The target was a Mor transcription activator domain-containing protein from Neisseriaceae: MMGFEKVEHLLPDTVLDIVDVIGLAATEQLVKAIGGARFKFGKGKVDTERLAILVEAIGEVKTHELLQVYGGEELYVPRCGKALIQLRNHRFYQEFVKLRDIDKKSGLMAMTKLCPKYGISSRTGYTIINEMSRPAAQQAALF

The starting design was a 65-residue minibinder: HHESPAEIAARRRAQEERARAIRDEFYEKNRGLKPGKEGVRKKQALRAKLRKQRLANQAEDAANQ

A model of the two together, with the target as the first chain:
Amino acid sequence: MMGFEKVEHLLPDTVLDIVDVIGLAATEQLVKAIGGARFKFGKGKVDTERLAILVEAIGEVKTHELLQVYGGEELYVPRCGKALIQLRNHRFYQEFVKLRDIDKKSGLMAMTKLCPKYGISSRTGYTIINEMSRPAAQQAALF
Amino acid sequence: HHESPAEIAARRRAQEERARAIRDEFYEKNRGLKPGKEGVRKKQALRAKLRKQRLANQAEDAANQ
């Protein structure tokens, strides 16, 4: 499944610094879990509630790696809303194309399966499809 | 001028391996140290090294576009 690598250009430097430590996949899970507010990275056992949040989001190994670098720091973790929406849209479109073109499902059946899965309306689903199915020639014509 | 999907994947794997090597060196040298016990200078040096590698990767990607 594609991840934050598809939307790296939308990630702020603070998030890219975290990616450098724990990788893109773990950083995506971290942003989903704690993005949008300041987070205090604990130094050890004293802050077990914050530790549990991290372990649940990215697992014990990635949490240990993260705290080796960020332990004792407090920073704002960006929400990354635009990046997460674009990633959702890319994942939705990729699955839509697979269902329609490879699995030979009708467009209606593909929408029936995917819209509930991604938590979007069919209107949003068709908007994504229309936007992402535009020919590369239309984009090249802008020059 | 156009990289194949396989060539792009190989370049990305090499980039990830270099970044992993930097992280693994830090973790090995600091094995057993509690979070937050490491000096600010060592953490800043690691972050600077990783950022430099990321910028180099980005330049490499641009040269192959």

The site on the target had an acidic helical stretch, where Asp13, Asp17 and Asp20 lay alongside Leu16 and Val21. Another helical stretch supplied Glu65, Gln68, Val69 and Tyr70, leading into a strand bearing Glu73. The binder faced this surface with two helices joined by a loop. All complexes described here were modeled, and the binding outcomes are predictions drawn from them, not measurements.

## Candidate 1: position 50

Isoleucine in place of Leu50, in the binder's second helix, was expected to hurt relative to the starting design, the first incumbent. Leucine had rested against target Asp20, and the variant could not be placed reliably. Isoleucine branches closer to the backbone, which may have suited both the helix and that contact less well.

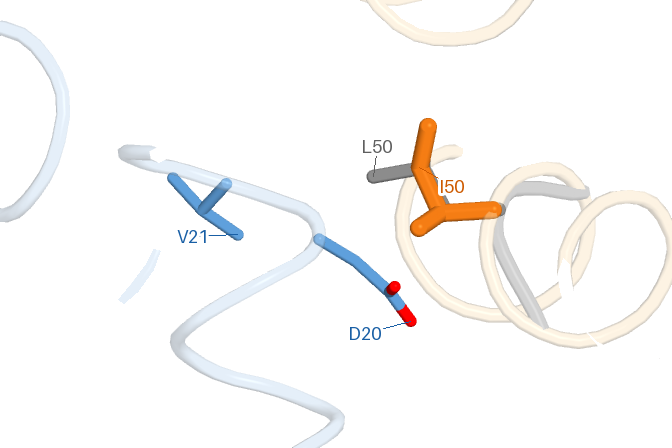
Isoleucine in place of Leu50, overlaid on the earlier pose near target Asp20 and Val21, with the old side chain gray, the new one orange and target residues blue. Dashes in these pictures mark polar contacts in a single prediction; the text counts only contacts that most of the models share.

## Candidate 2: positions 27, 35 and 54

With arginine in place of Tyr27, glutamine in place of Pro35 and histidine in place of Arg54, predicted affinity fell. On the target, Tyr27 had touched Gln68, Pro35 had met Lys43 and Leu67, and Arg54 had formed salt bridges with Asp17 and Asp20. No dependable pose emerged. Losing those charge pairs was a plausible cause, but the swaps were not separated.

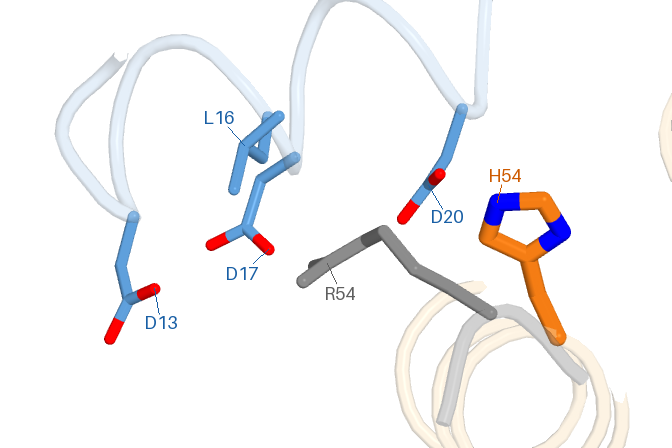
Histidine in place of Arg54, overlaid on the earlier pose near target Asp13, Leu16, Asp17 and Asp20.

## Candidate 3: position 35

Tyrosine in place of Pro35 left predicted affinity about the same. From the binder's loop, the larger ring kept proline's contacts with target Lys43 and Leu67 and also reached Gly44 and Gly71. Touching more of the target brought no evident benefit, so proline stayed.

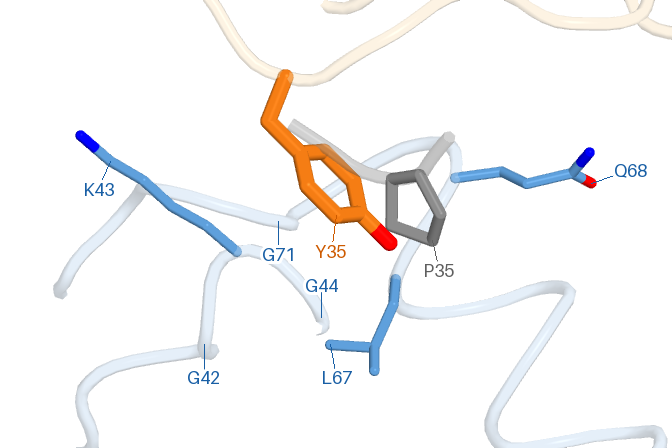
Tyrosine in place of Pro35 near target Lys43, Gly44, Leu67 and Gly71, with the old binder overlaid on the new pose.

## Candidate 4: position 33

Threonine in place of Leu33, also in the loop, was expected neither to help nor to hurt. The backbone hydrogen bond from this position to target Gln68 disappeared, as did binder Pro35's contact with target Lys43. These loop contacts seemed dispensable, and the incumbent remained.

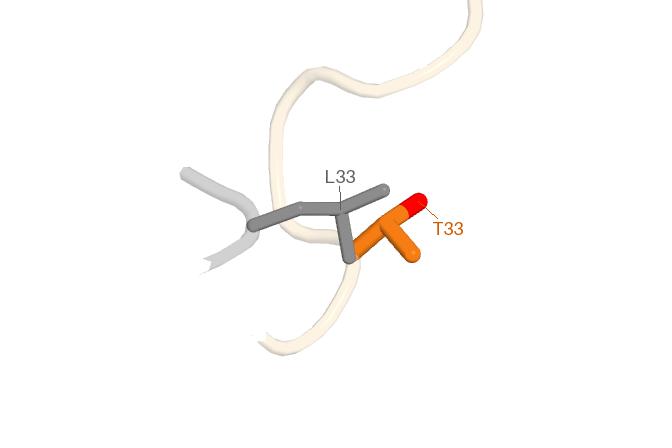
Threonine in place of Leu33, with no target residue close enough to draw.

## Candidate 5: positions 30, 43 and 54

This candidate combined aspartate in place of Asn30, asparagine in place of the binder's Lys43 and glutamate in place of Arg54. Predicted affinity fell, and the binder's placement became uncertain. Asn30 had made no lasting contact, while binder Lys43 had lain against target Gln68 and Val69. Adding negative charge and removing positive charge probably suited the acidic site poorly, though no single swap could be blamed.

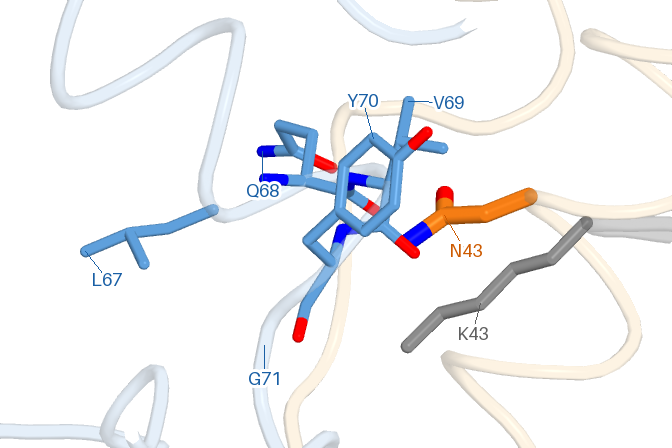
Asparagine in place of binder Lys43, overlaid on the earlier pose beside target Leu67 through Gly71.

## Candidate 6: position 12

Leucine in place of Arg12, in the first helix, was expected to hurt. Arginine had formed a salt bridge with target Glu8, which an uncharged leucine cannot make. That loss may explain why the variant found no convincing pose.

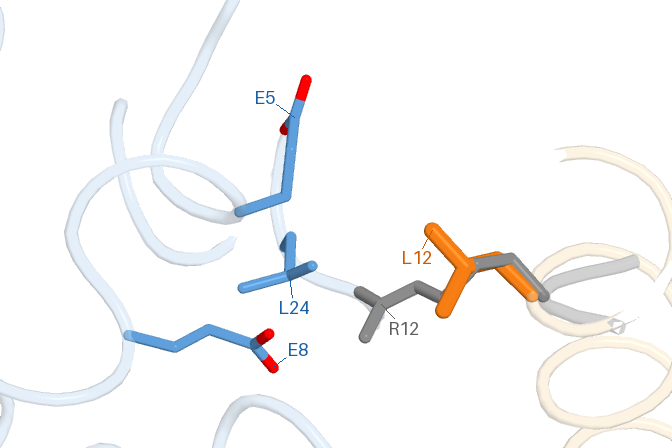
Leucine in place of Arg12, overlaid on the earlier pose near target Glu5, Glu8 and Leu24.

## Candidate 7: position 31

Predicted affinity held steady with lysine in place of Arg31. Neither residue engaged the target consistently from this loop position, and the positive charge was preserved. The starting design remained the incumbent.

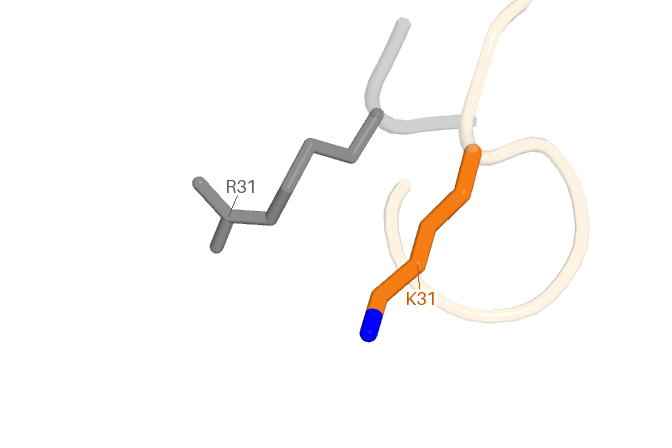
Lysine in place of Arg31, with no target residue near enough to show.

## Candidate 8: position 19

With methionine in place of Ala19, in the first helix, predicted affinity rose. Alanine had made no steady contact, whereas methionine reached target Asp20. Binder Leu46 also gained a contact with target Val69. The long, flexible side chain probably filled space that a methyl group could not. This candidate became the incumbent, carrying Met19 forward.

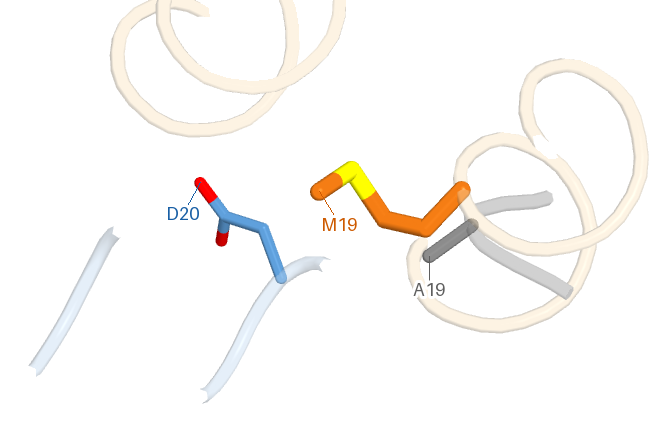
Methionine in place of Ala19, beside target Asp20.

## Candidate 9: position 54

Glutamate in place of Arg54, this time alone, was expected to hurt badly. Arginine had lain against target Leu16 and Asp20 while pairing its charge with Asp17 and Asp20. The variant had no trustworthy pose, plausibly because glutamate turned attraction into repulsion.

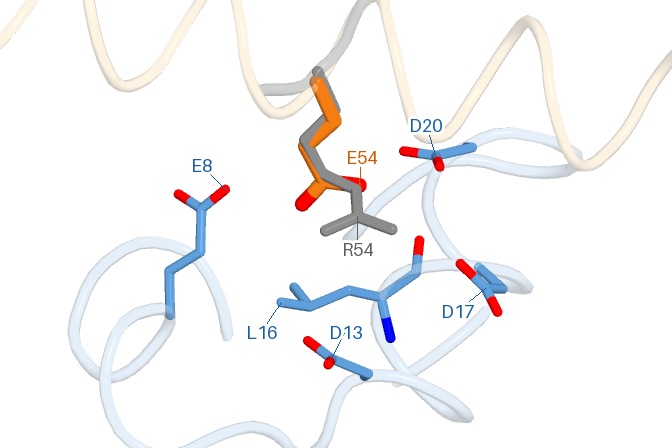
Glutamate in place of Arg54, overlaid on the earlier pose near target Asp13, Leu16, Asp17 and Asp20.

## Candidate 10: positions 23, 27 and 47

Leucine in place of Arg23, isoleucine in place of Tyr27 and asparagine in place of Arg47 came together, and predicted affinity fell steeply. Arg23 had hydrogen-bonded to the backbone of target Asp20 and touched Val21, and Tyr27 had met target Gln68. Arg47 had stretched across target Val69 and Tyr70 and formed a salt bridge with Glu73. The variant could not be positioned with confidence. Its shorter, neutral side chains likely lacked the necessary reach and charge, though their individual effects were unknown.

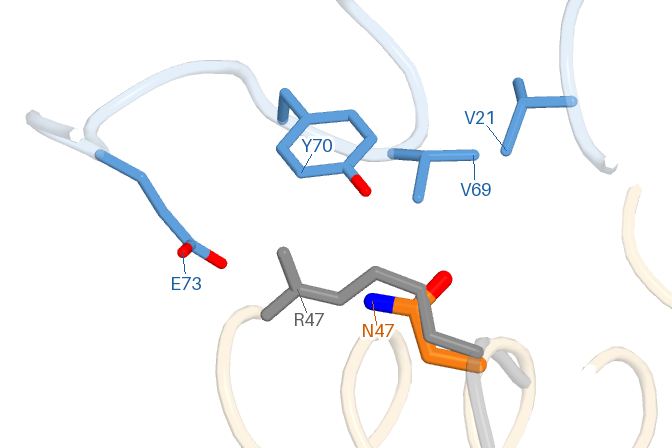
Asparagine in place of Arg47, overlaid on the earlier pose near target Val21, Val69, Tyr70 and Glu73.

## Candidate 11: position 54

With glutamine in place of Arg54, predicted affinity fell sharply, and no reliable complex emerged. Glutamine is neutral, so repulsion alone could not explain this position's sensitivity. Every replacement tried here lacked arginine's long, dependably positive side chain, suggesting that the salt bridges to target Asp17 and Asp20 themselves mattered.

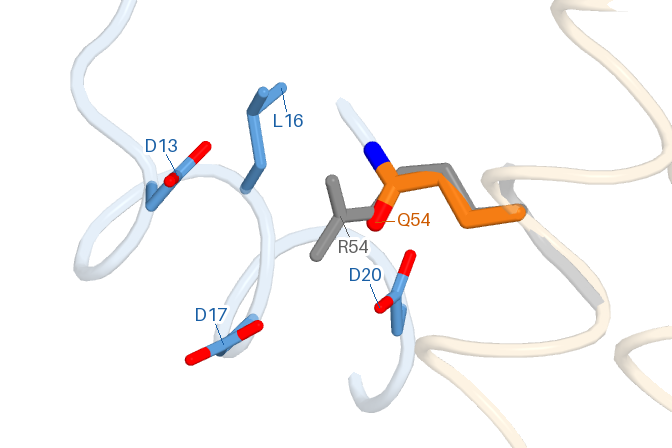
Glutamine in place of Arg54, overlaid on the earlier pose near target Asp13, Leu16, Asp17 and Asp20.

## Candidate 12: positions 8, 27 and 43

Valine in place of Ile8, phenylalanine in place of Tyr27 and glycine in place of binder Lys43 were together expected to help greatly. Position 8 had no steady contact before or after. Phe27 kept tyrosine's contact with target Gln68 and added Glu65 and Val69. Lys43 had leaned on target Gln68 and Val69 and hydrogen-bonded to the backbone of Gly71, whereas glycine only grazed Val69.

Elsewhere, binder Phe26 met target Val69, binder Asn30 made a backbone hydrogen bond to target Gln68, and binder Arg54 gained a salt bridge with target Asp13. Removing lysine's bulk may have let the binder settle more comfortably, but this candidate alone could not assign credit. All three swaps passed into the new incumbent.

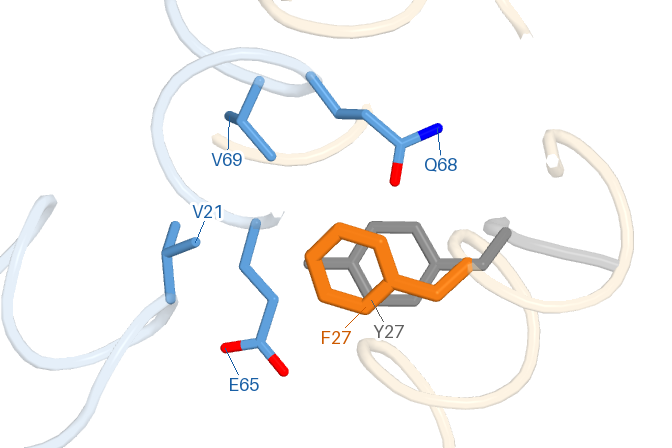
Phenylalanine in place of Tyr27, near target Val21, Glu65, Gln68 and Val69.

## Candidate 13: position 8

Isoleucine in place of Val8 made little difference to predicted affinity. Neither side chain made steady contact from this spot early in the first helix. The binder's Phe26 lost target Val69 and its Arg54 lost target Asp13, suggesting that neither these contacts nor position 8 explained the previous gain. Valine stayed.

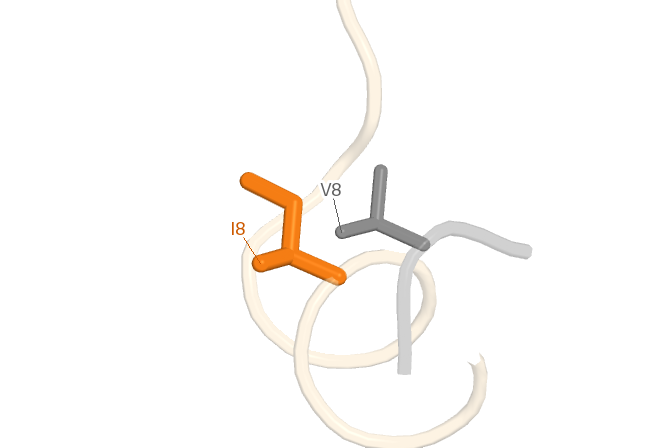
Isoleucine in place of Val8, with no target residue within drawing range.

## Candidate 14: positions 23, 26 and 46

Histidine in place of Arg23, alanine in place of Phe26 and arginine in place of Leu46 were jointly expected to hurt severely. In the incumbent, Arg23 had touched target Val21, hydrogen-bonded to its backbone and paired with Glu65, despite the like charge of target Lys62 nearby. Phe26 and Leu46 had both covered target Val69. The variant's pose was uncertain. Trading that hydrophobic cover for a gap and a charge could have been costly, as could losing Arg23.

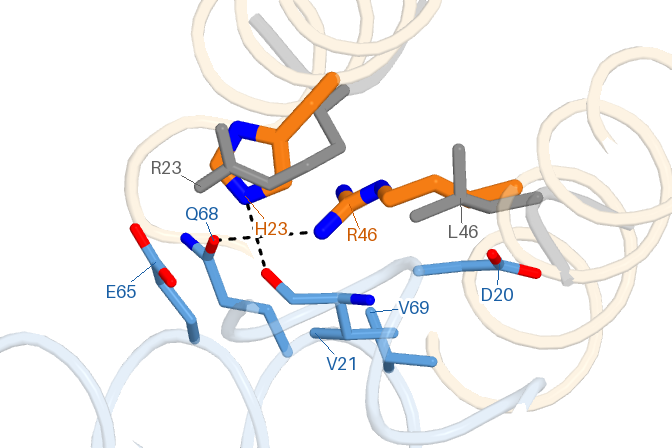
Histidine in place of Arg23 and arginine in place of Leu46, near target Asp20, Val21, Glu65, Gln68 and Val69.

## Candidate 15: position 42

Alanine in place of Lys42 left predicted affinity essentially unchanged, and the incumbent stood. Neither residue made a persistent contact from this second-helix position. Positive charge apparently mattered less where it had no partner on the target.

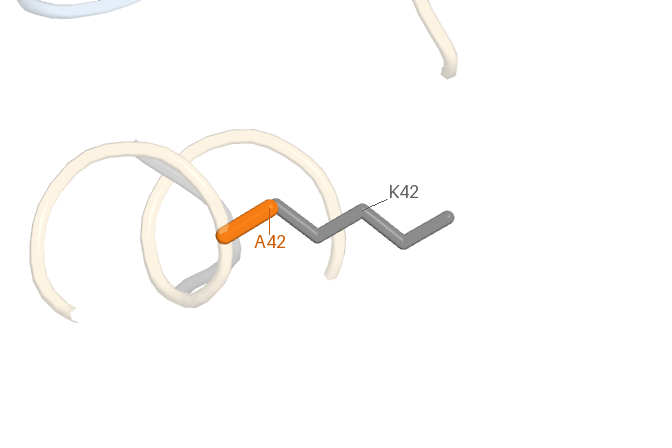
Alanine in place of Lys42, with no target residue close enough to appear.

## Candidate 16: position 27

With tyrosine in place of Phe27, predicted affinity rose, making this candidate the incumbent. The first-helix ring still touched target Glu65 and Gln68 but no longer Val69. Binder Phe26 also lost target Val69, Asn30 its hydrogen bond to target Gln68, and Arg54 its salt bridge with target Asp13. These contacts did not explain the gain, although tyrosine's hydroxyl may have suited the polar surroundings.

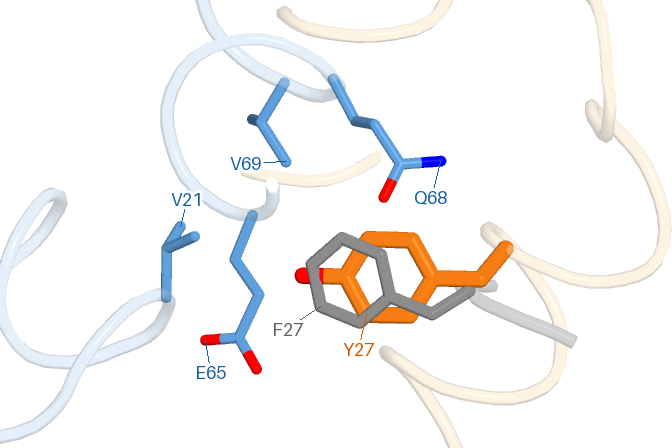
Tyrosine in place of Phe27, near target Val21, Glu65, Gln68 and Val69.

## What the predictions favored

Candidate 16 ranked best overall, with predicted affinity far above the start: HHESPAEVAARRRAQEERMRAIRDEFYEKNRGLKPGKEGVRKGQALRAKLRKQRLANQAEDAANQ

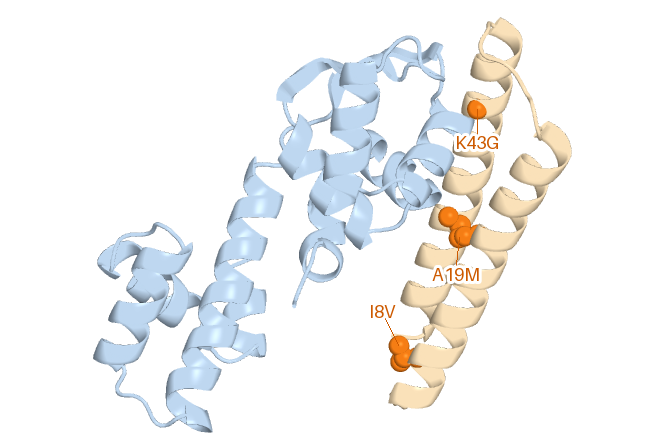
The whole final complex, with the target pale blue, the binder pale orange and side chains that differ from the start as orange spheres.

This design differed from the start by Val8, Met19 and Gly43. Methionine was expected to help on its own. Since reversing position 8 changed little and restoring Tyr27 raised predicted affinity, Gly43 was the likeliest source of candidate 12's large gain.

The predictions favored long, positive binder side chains facing the target's acids. Arg54, against target Asp17 and Asp20, had the clearest support. Arg47 paired with target Glu73, Arg51 paired with target Asp17, and Arg23 hydrogen-bonded to the target's backbone, though none of these was tested alone. Arg12 also seemed worth keeping, even though its salt bridge was absent from the final interface.

Around those charges, the favored binder had methionine at 19 and leucine at 50 against target Asp20, tyrosine at 27 beside target Glu65 and Gln68, and hydrophobic Phe26 and Leu46 over target Gln68 and Val69, with glycine at 43 apparently leaving room. The predictions argued against acidic or neutral replacements for Arg54, isoleucine at 50, and removing several interface side chains at once. Adding or shedding loop contacts made little predicted difference.